Biochemist: The nanobody covers a patch of helices, a loop and a strand on a P-loop NTPase domain-containing protein from the Rhizobium/Agrobacterium group.

The target is: MTPLIIAFLGISGVGKSTFLRDSARTMSFQHLTAGYLIGQARDAEIAHDYLRLQNISDNQDLLVKGFQIRRDAGAACVVLDGHAVIDGASGLEMIDVDIFRRLGVNAVAHLEADPQQIFANREGDGSRARPVRSADELREHQNLSLARSMAIAREMTIPFARLQAGETEAFALVVQNIADSNDQLCGRR

The starting nanobody is: QVQLQESGGGLVQAGGSLRLSCATSTHISSFQMAAWFRQAPGKEREFVAVLEVLTDSTDYANSVKNRFTISRDNAKNTVYLQMNSLKPEDTAVYYCAASLVWRPDYSKPYFHNWGQGTQVTVSS

Modelled complex:
Amino acid sequence: MTPLIIAFLGISGVGKSTFLRDSARTMSFQHLTAGYLIGQARDAEIAHDYLRLQNISDNQDLLVKGFQIRRDAGAACVVLDGHAVIDGASGLEMIDVDIFRRLGVNAVAHLEADPQQIFANREGDGSRARPVRSADELREHQNLSLARSMAIAREMTIPFARLQAGETEAFALVVQNIADSNDQLCGRR
Amino acid sequence: QVQLQESGGGLVQAGGSLRLSCATSTHISSFQMAAWFRQAPGKEREFVAVLEVLTDSTDYANSVKNRFTISRDNAKNTVYLQMNSLKPEDTAVYYCAASLVWRPDYSKPYFHNWGQGTQVTVSS
């Protein structure tokens, strides 16, 4: 059986970590973030080849390497916590579909929240160096993230689901629906 | 638990029109797909029409193309099936269905929410 590997997407501040922590109370899955995986791969490269510090791979290559290192071979379900768009200093950057193919992603879920709540979440973390965005700008960024996430799923011909903050029961149903049709073990407890 | 409730079925003469409604107990935007299926006596349930909620993209069974139209009204939390140029072979129980999951292949019923059905009878 092929494991279920879900790209769990949403803009920064939407509450993905809280959502997945709450989901884990009733679901079984390995939760991995892009930042964690990149960090693991970077540490592994340093440990194996000192001179390779001068030739560090780009973040996409590091992400794929980190996943290979940290993917729990016994997990029937993996949730990859990441982004379809990144809000950089020079504007929004759309994430290439190829990274999701290389990770073996076979389902996409997009988390949404009230833009005012996203604004409040981001405002409460003043220690991070990131662009200041209004609630209206965050609404537009979230709409683009949703559209990009759906486009990725369509291009890869894989299932897609849309979730609101707090809808952890709906996420469980989504995972069960996908697992049942694909004869996968993900979502079982 | 989401509930789907069909209405608008009845008896109609061949060549006539009928509009089915499917009221949902939650916002339509919670679903990725809404669909109509039908089942005639002695036959298996068959696909009629589907709507992708995010894009409003639609698709139809060949037997109903250009005669039937699926649509939605978000304010009323309702999905519609407009049926024109009805034929006796359109006689069936019509079922509304919805899914939280978008999928690229509509040929199999991956839907996890179903209505109880409404009878449409087309007399010659």

How do they meet?

Structural biologist: Every structure and outcome here is a computed prediction, not a measurement. Numbering runs sequentially along each chain, with no antibody scheme, so residues above 124 are always the target's. CDR3 lies across the strand and neighbouring helices, with Trp102 pairing backbones with the target's Phe160. CDR1 touches the strand, and Glu52 in CDR2 forms a salt bridge with Arg154.

Biochemist: What happens with Leu54 to Trp in CDR2, plus Tyr110 to Met in CDR3?

Structural biologist: The modelled interface is about as good as before. Trp54 keeps the target's Met150 but trades Leu146 for Arg154 and Phe160. Met110 adds Asp180 and retains the backbone hydrogen bond to Asn177, which needs no particular side chain. The starting design remains the running best.

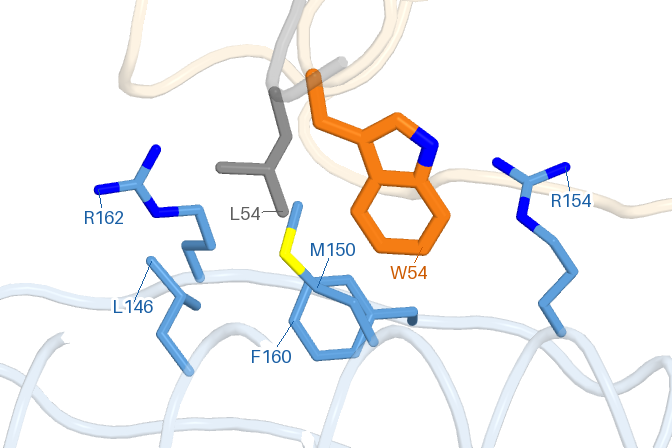
Leu54 to Trp near Leu146, Met150, Arg154 and Phe160, with the old side chain gray, the new one orange and target residues blue. Only one of the repeated predictions is pictured each time, with dashes for its possible hydrogen bonds; some don't hold up in repeat predictions, and the text doesn't count them.

Biochemist: And Ser29 to Glu, in CDR1?

Structural biologist: Predicted binding holds level, so Ser29 stays. Both side chains only graze the target's Arg162, and the added charge finds no salt bridge.

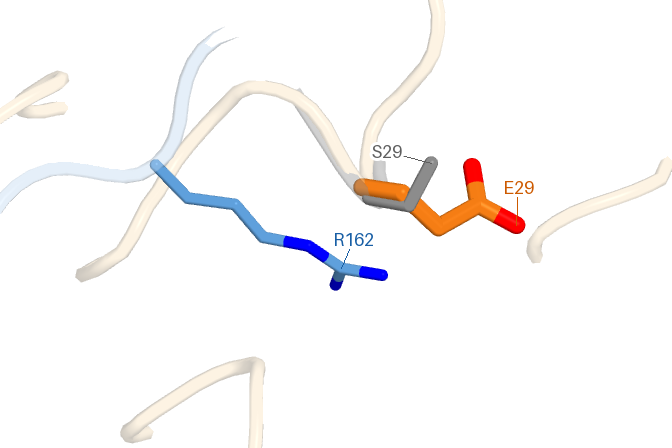
Ser29 to Glu near the target's Arg162.

Biochemist: What about Arg103 to Val with Pro104 to His, in CDR3?

Structural biologist: The modelled interface deteriorates sharply, and the pair is dropped. Arg103 hydrogen-bonds to the target's Asn177 and Ser181, and Pro104 rests against Thr157. The variant cannot be placed reliably, so its contacts are unknown. Valine's side chain cannot make those bonds, but either mutation could be responsible.

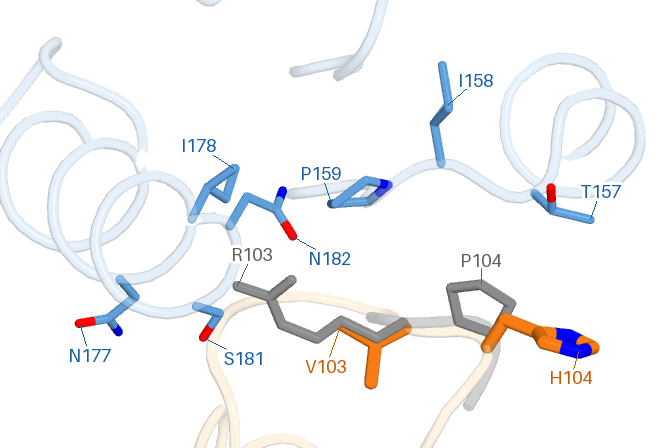
Arg103 to Val and Pro104 to His near Thr157, Asn177 and Ser181.

Biochemist: Gln32 to Glu, in CDR1?

Structural biologist: That is predicted to boost binding, and it becomes the running best. Gln32 simply lies against the target's Phe160 and Arg162. Glu32 touches Ala161, forms a salt bridge with Arg162 and hydrogen-bonds to its backbone. The nanobody's Phe31 and Leu54 also engage Arg162 now. Since the shape hardly changes, the negative charge is the likely cause.

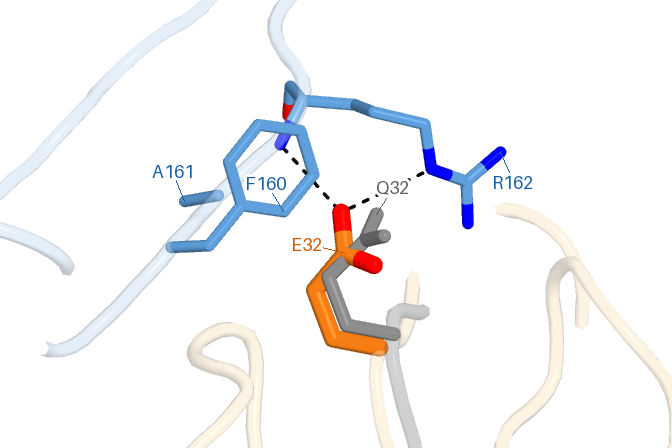
Gln32 to Glu beside Phe160, Ala161 and Arg162.

Biochemist: How does Val101 to Phe fare in CDR3?

Structural biologist: It makes no appreciable difference, and valine stays. The ring keeps the target's Pro159, Asn177 and Ile178 but loses Val174, while the nanobody's Tyr110 and His112 lose hydrogen bonds to Asn177. This mostly hydrophobic spot seems to accept extra bulk without rewarding it.

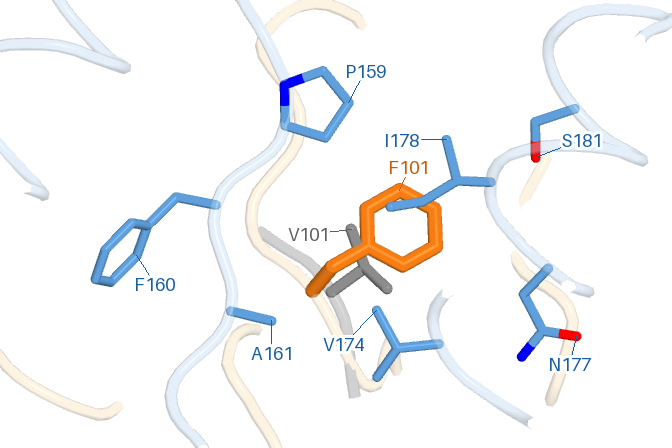
Val101 to Phe among Pro159, Val174, Asn177 and Ile178.

Biochemist: And Leu54 to Phe?

Structural biologist: The modelled interface neither improves nor deteriorates. Phenylalanine covers the same target residues as leucine: Leu146, Met150 and Arg162. Either hydrophobic side chain apparently serves, and leucine remains.

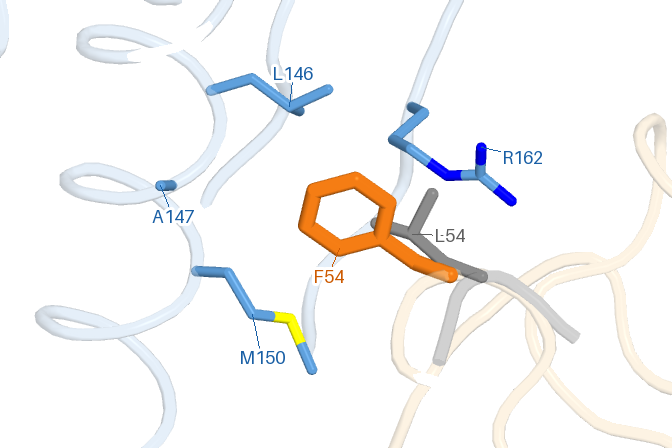
Leu54 to Phe beside Leu146, Met150 and Arg162.

Biochemist: What does Glu32 to Asn do?

Structural biologist: It is predicted to diminish binding greatly, so Glu32 stays. Asparagine still touches the target's Arg162 and hydrogen-bonds to the Phe160 backbone. But the salt bridge disappears, as do the bonds from positions 31 and 32 to the Arg162 backbone. Losing both charge and reach probably explains the drop.

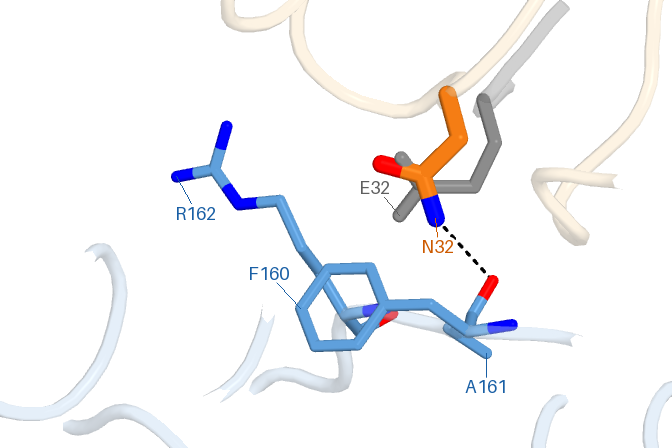
Glu32 to Asn beside Phe160, Ala161 and Arg162.

Biochemist: Pro104 to Ser?

Structural biologist: Predicted binding is essentially unchanged, and proline is kept. Serine only brushes the target's Thr157, where proline sits snugly, so neither that contact nor the rigid ring looks essential.

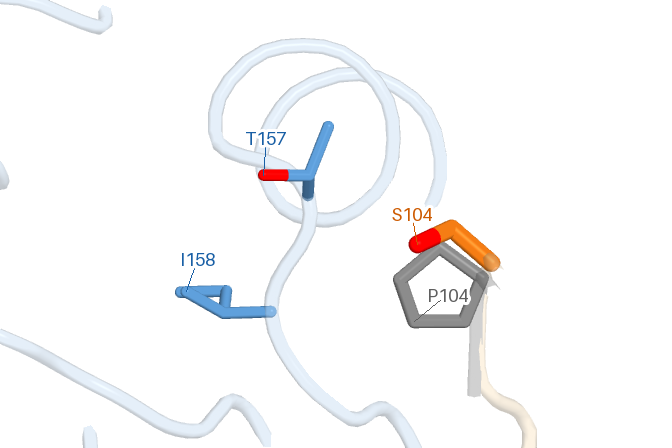
Pro104 to Ser near Thr157 and Ile158.

Biochemist: How about Thr55 to Arg in CDR2, with Ser107 to Arg in CDR3?

Structural biologist: The modelled interface improves, and both enter the running best. Thr55 hardly reaches the target's Met150 and Arg154, whereas the longer arginine lies against both, despite bringing two positive charges together. Position 107 has no lasting contact before or after. Elsewhere, the nanobody's Pro104 gains Ile158 and Pro159, and Leu100 gains Ala170. Closer packing may help, but neither mutation can be credited alone.

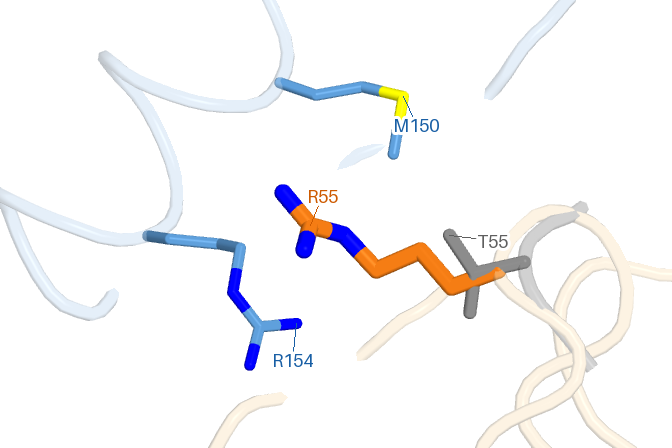
Thr55 to Arg beside Met150 and Arg154.

Biochemist: And Lys108 to Glu, in CDR3?

Structural biologist: Reversing that charge leaves the modelled interface comparable, so lysine stays. Neither side chain holds onto the target, and contacts elsewhere merely shuffle.

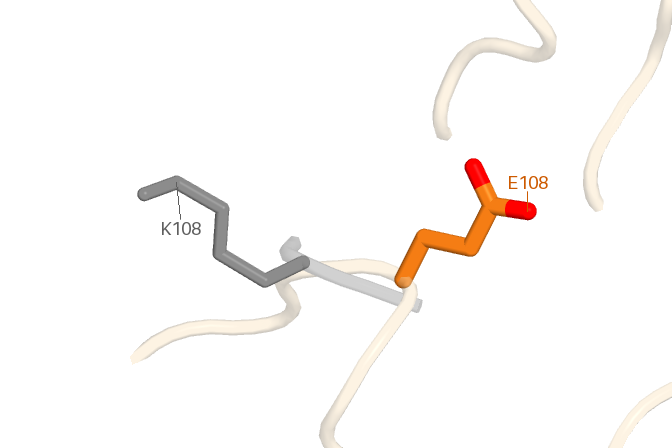
Lys108 to Glu, with no target residue close enough to draw.

Biochemist: What about Leu100 to Arg, also in CDR3?

Structural biologist: No real change in binding is predicted, and leucine is retained. Arginine swaps hydrophobic contacts with the target's Ala170 and Leu173 for a salt bridge with Glu167 and a hydrogen bond to the Arg162 backbone. The nanobody's Tyr110 loses Asn177 and Ser181, so gains and losses may cancel.

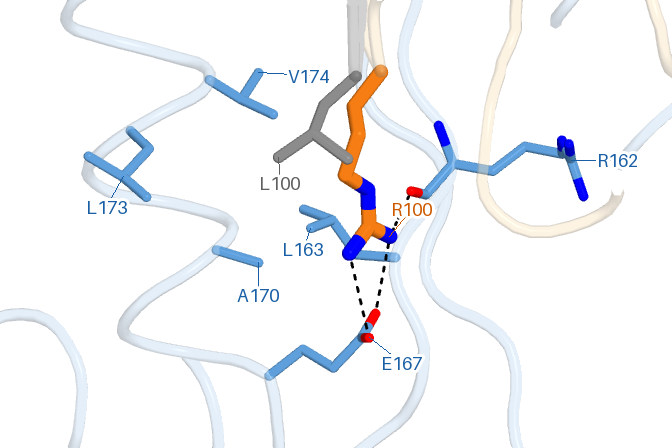
Leu100 to Arg near Arg162, Glu167, Ala170 and Leu173.

Biochemist: Arg55 to Met?

Structural biologist: The modelled interface holds steady, and Arg55 stays. Methionine keeps the target's Met150 but gives up Arg154, shedding both the contact and the like-charge pairing. A positive charge seems unnecessary here.

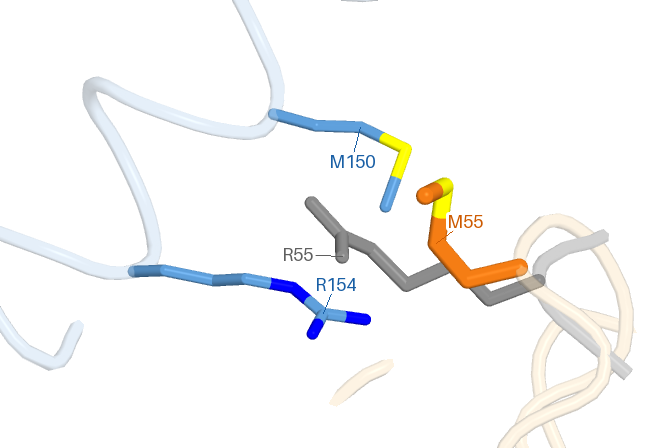
Arg55 to Met near Met150 and Arg154.

Biochemist: What follows from Glu32 to Tyr with Val101 to Ile?

Structural biologist: Together they are predicted to diminish binding severely, and neither is kept. Tyr32 touches the target's Phe160 and hydrogen-bonds to Arg154 but abandons Arg162, as do the backbones of the nanobody's Ser29 and Phe31. Ile101 keeps Val174 and trades Asn177 and Ile178 for Ala161. I suspect the lost salt bridge, though the effects aren't separated.

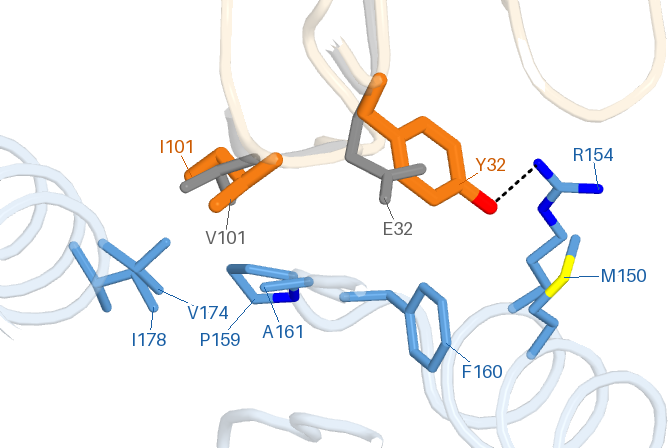
Glu32 to Tyr and Val101 to Ile near Arg154, Phe160, Ala161 and Val174.

Biochemist: And Glu32 to Gln with Val53 to Ile, in CDR2?

Structural biologist: The modelled interface deteriorates, so the running best stands. Gln32 retains only the target's Phe160, and CDR1 again loses its bonds to Arg162. Position 53 makes no consistent contact either way. That fits the earlier preference for glutamate over glutamine, although Ile53 could contribute indirectly.

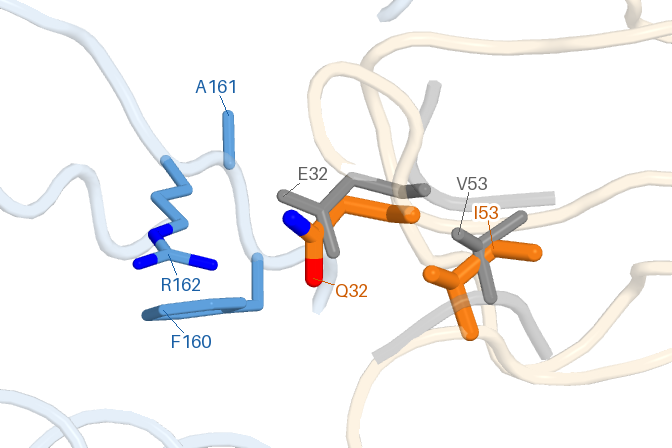
Glu32 to Gln and Val53 to Ile, with the target's Phe160, Ala161 and Arg162.

Biochemist: What about Arg103 to Tyr with Pro109 to Gly, both in CDR3?

Structural biologist: This pair is predicted to boost binding and is carried forward. Arg103 offers hydrogen bonds to the target's Asn177 and Ser181. Tyrosine lays its ring against Pro159, Ile178 and Ser181 while bonding to the Asn177 backbone, which plausibly suits this partly hydrophobic surface. Position 109 stays off the target, but glycine could help by relaxing the loop, so the credit is unresolved.

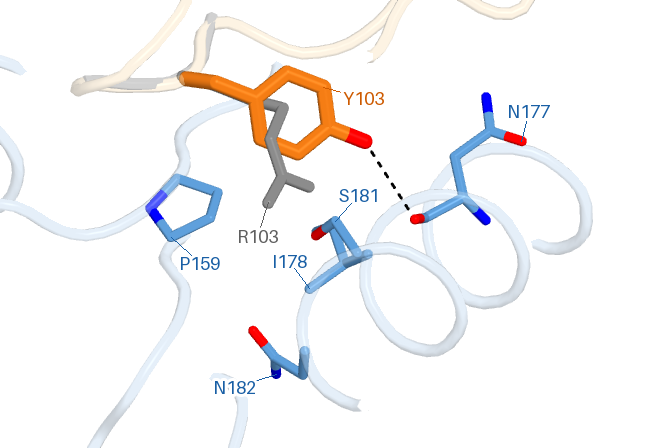
Arg103 to Tyr among Pro159, Asn177, Ile178 and Ser181.

Biochemist: Ser99 to Thr in CDR3, with Val101 to Ile?

Structural biologist: Predicted binding diminishes, and both are discarded. Neither residue at 99 engages the target. Ile101 keeps Val174 and Ile178 but exchanges Pro159 for Asn177, while the nanobody's Trp102 loses Met150 and Glu32 loses Ala161. The loop may sit differently, but these contacts don't single out a cause.

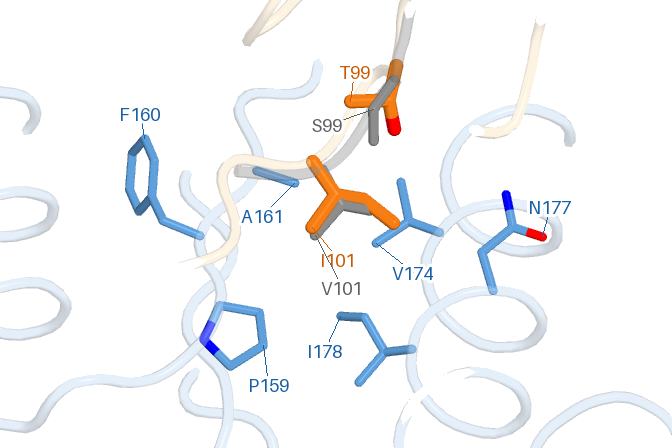
Ser99 to Thr and Val101 to Ile, with Pro159, Val174, Asn177 and Ile178.

Biochemist: How do Glu32 to Trp and Glu52 to Trp fare together?

Structural biologist: The modelled interface deteriorates drastically, so both glutamates stay. Trp32 touches the target's Met150, Phe160 and Arg162 but makes neither the salt bridge nor the hydrogen bond. Trp52 loses the salt bridge to Arg154 and finds no replacement. Bulk apparently cannot substitute for charge pairing, though each position's share is unknown.

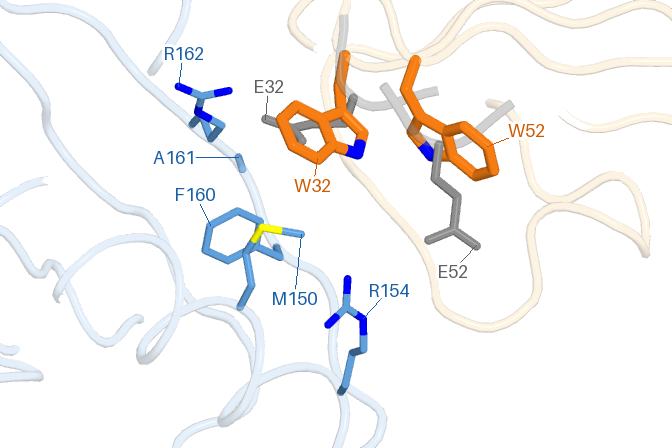
Glu32 to Trp and Glu52 to Trp near Met150, Arg154, Phe160 and Arg162.

Biochemist: And Trp102 to Gln?

Structural biologist: It is predicted to diminish binding, and tryptophan remains. Glutamine preserves the backbone pairing and contact with the target's Phe160 but loses Met150 and Arg154. The broad ring probably matters because it spans both strand and helix.

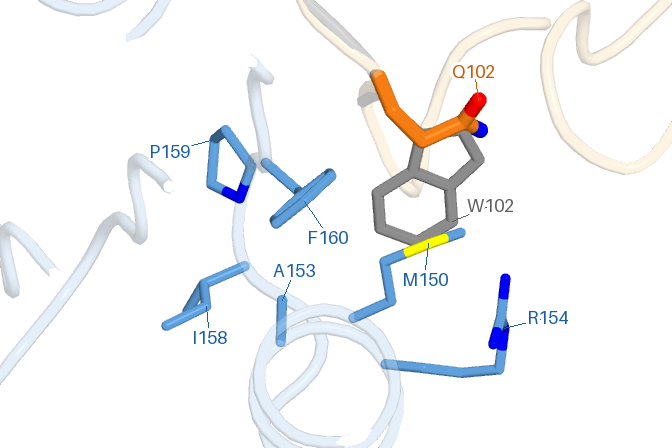
Trp102 to Gln among Met150, Arg154 and Phe160.

Biochemist: Which design comes out best overall?

Structural biologist: The one carrying Gln32 to Glu, Thr55 to Arg, Arg103 to Tyr, Ser107 to Arg and Pro109 to Gly. Its modelled interface improves greatly on the start and is predicted with confidence.

Its sequence is: QVQLQESGGGLVQAGGSLRLSCATSTHISSFEMAAWFRQAPGKEREFVAVLEVLRDSTDYANSVKNRFTISRDNAKNTVYLQMNSLKPEDTAVYYCAASLVWYPDYRKGYFHNWGQGTQVTVSS

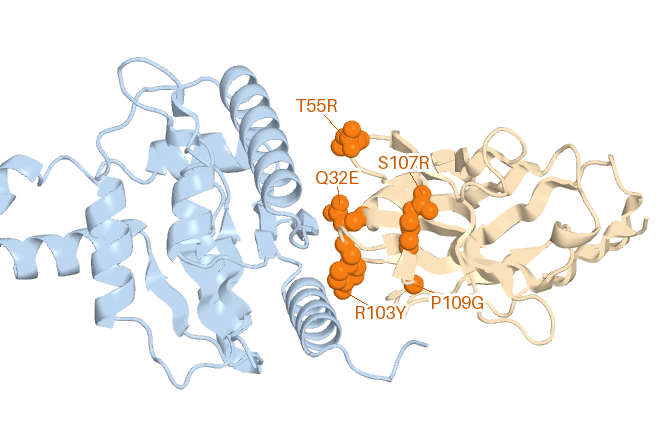
The whole final complex, with the target pale blue, the nanobody pale orange and side chains that differ from the start as orange spheres.

Biochemist: So what does this target want from a binder?

Structural biologist: The predictions most clearly favor glutamate at nanobody position 32, paired with the target's Arg162, and tryptophan at 102, spanning Met150, Arg154 and Phe160. The best design also has Glu52 facing Arg154, and Tyr103 covering Pro159 and Ile178 while bonding to Asn177, though neither is tested alone. Hydrophobic residues suit 54 and 101, with no gain from larger rings, and positions 29, 55, 100, 104 and 108 tolerate the substitutions tried.

Avoid neutral replacements at 32 and a smaller polar side chain at 102. Be wary of Ile101, and of Val103 with His104, although these appear only in paired mutations. Above all, the predictions favor acidic partners for the target's two arginines, alongside a CDR3 that covers the hydrophobic surface around the strand.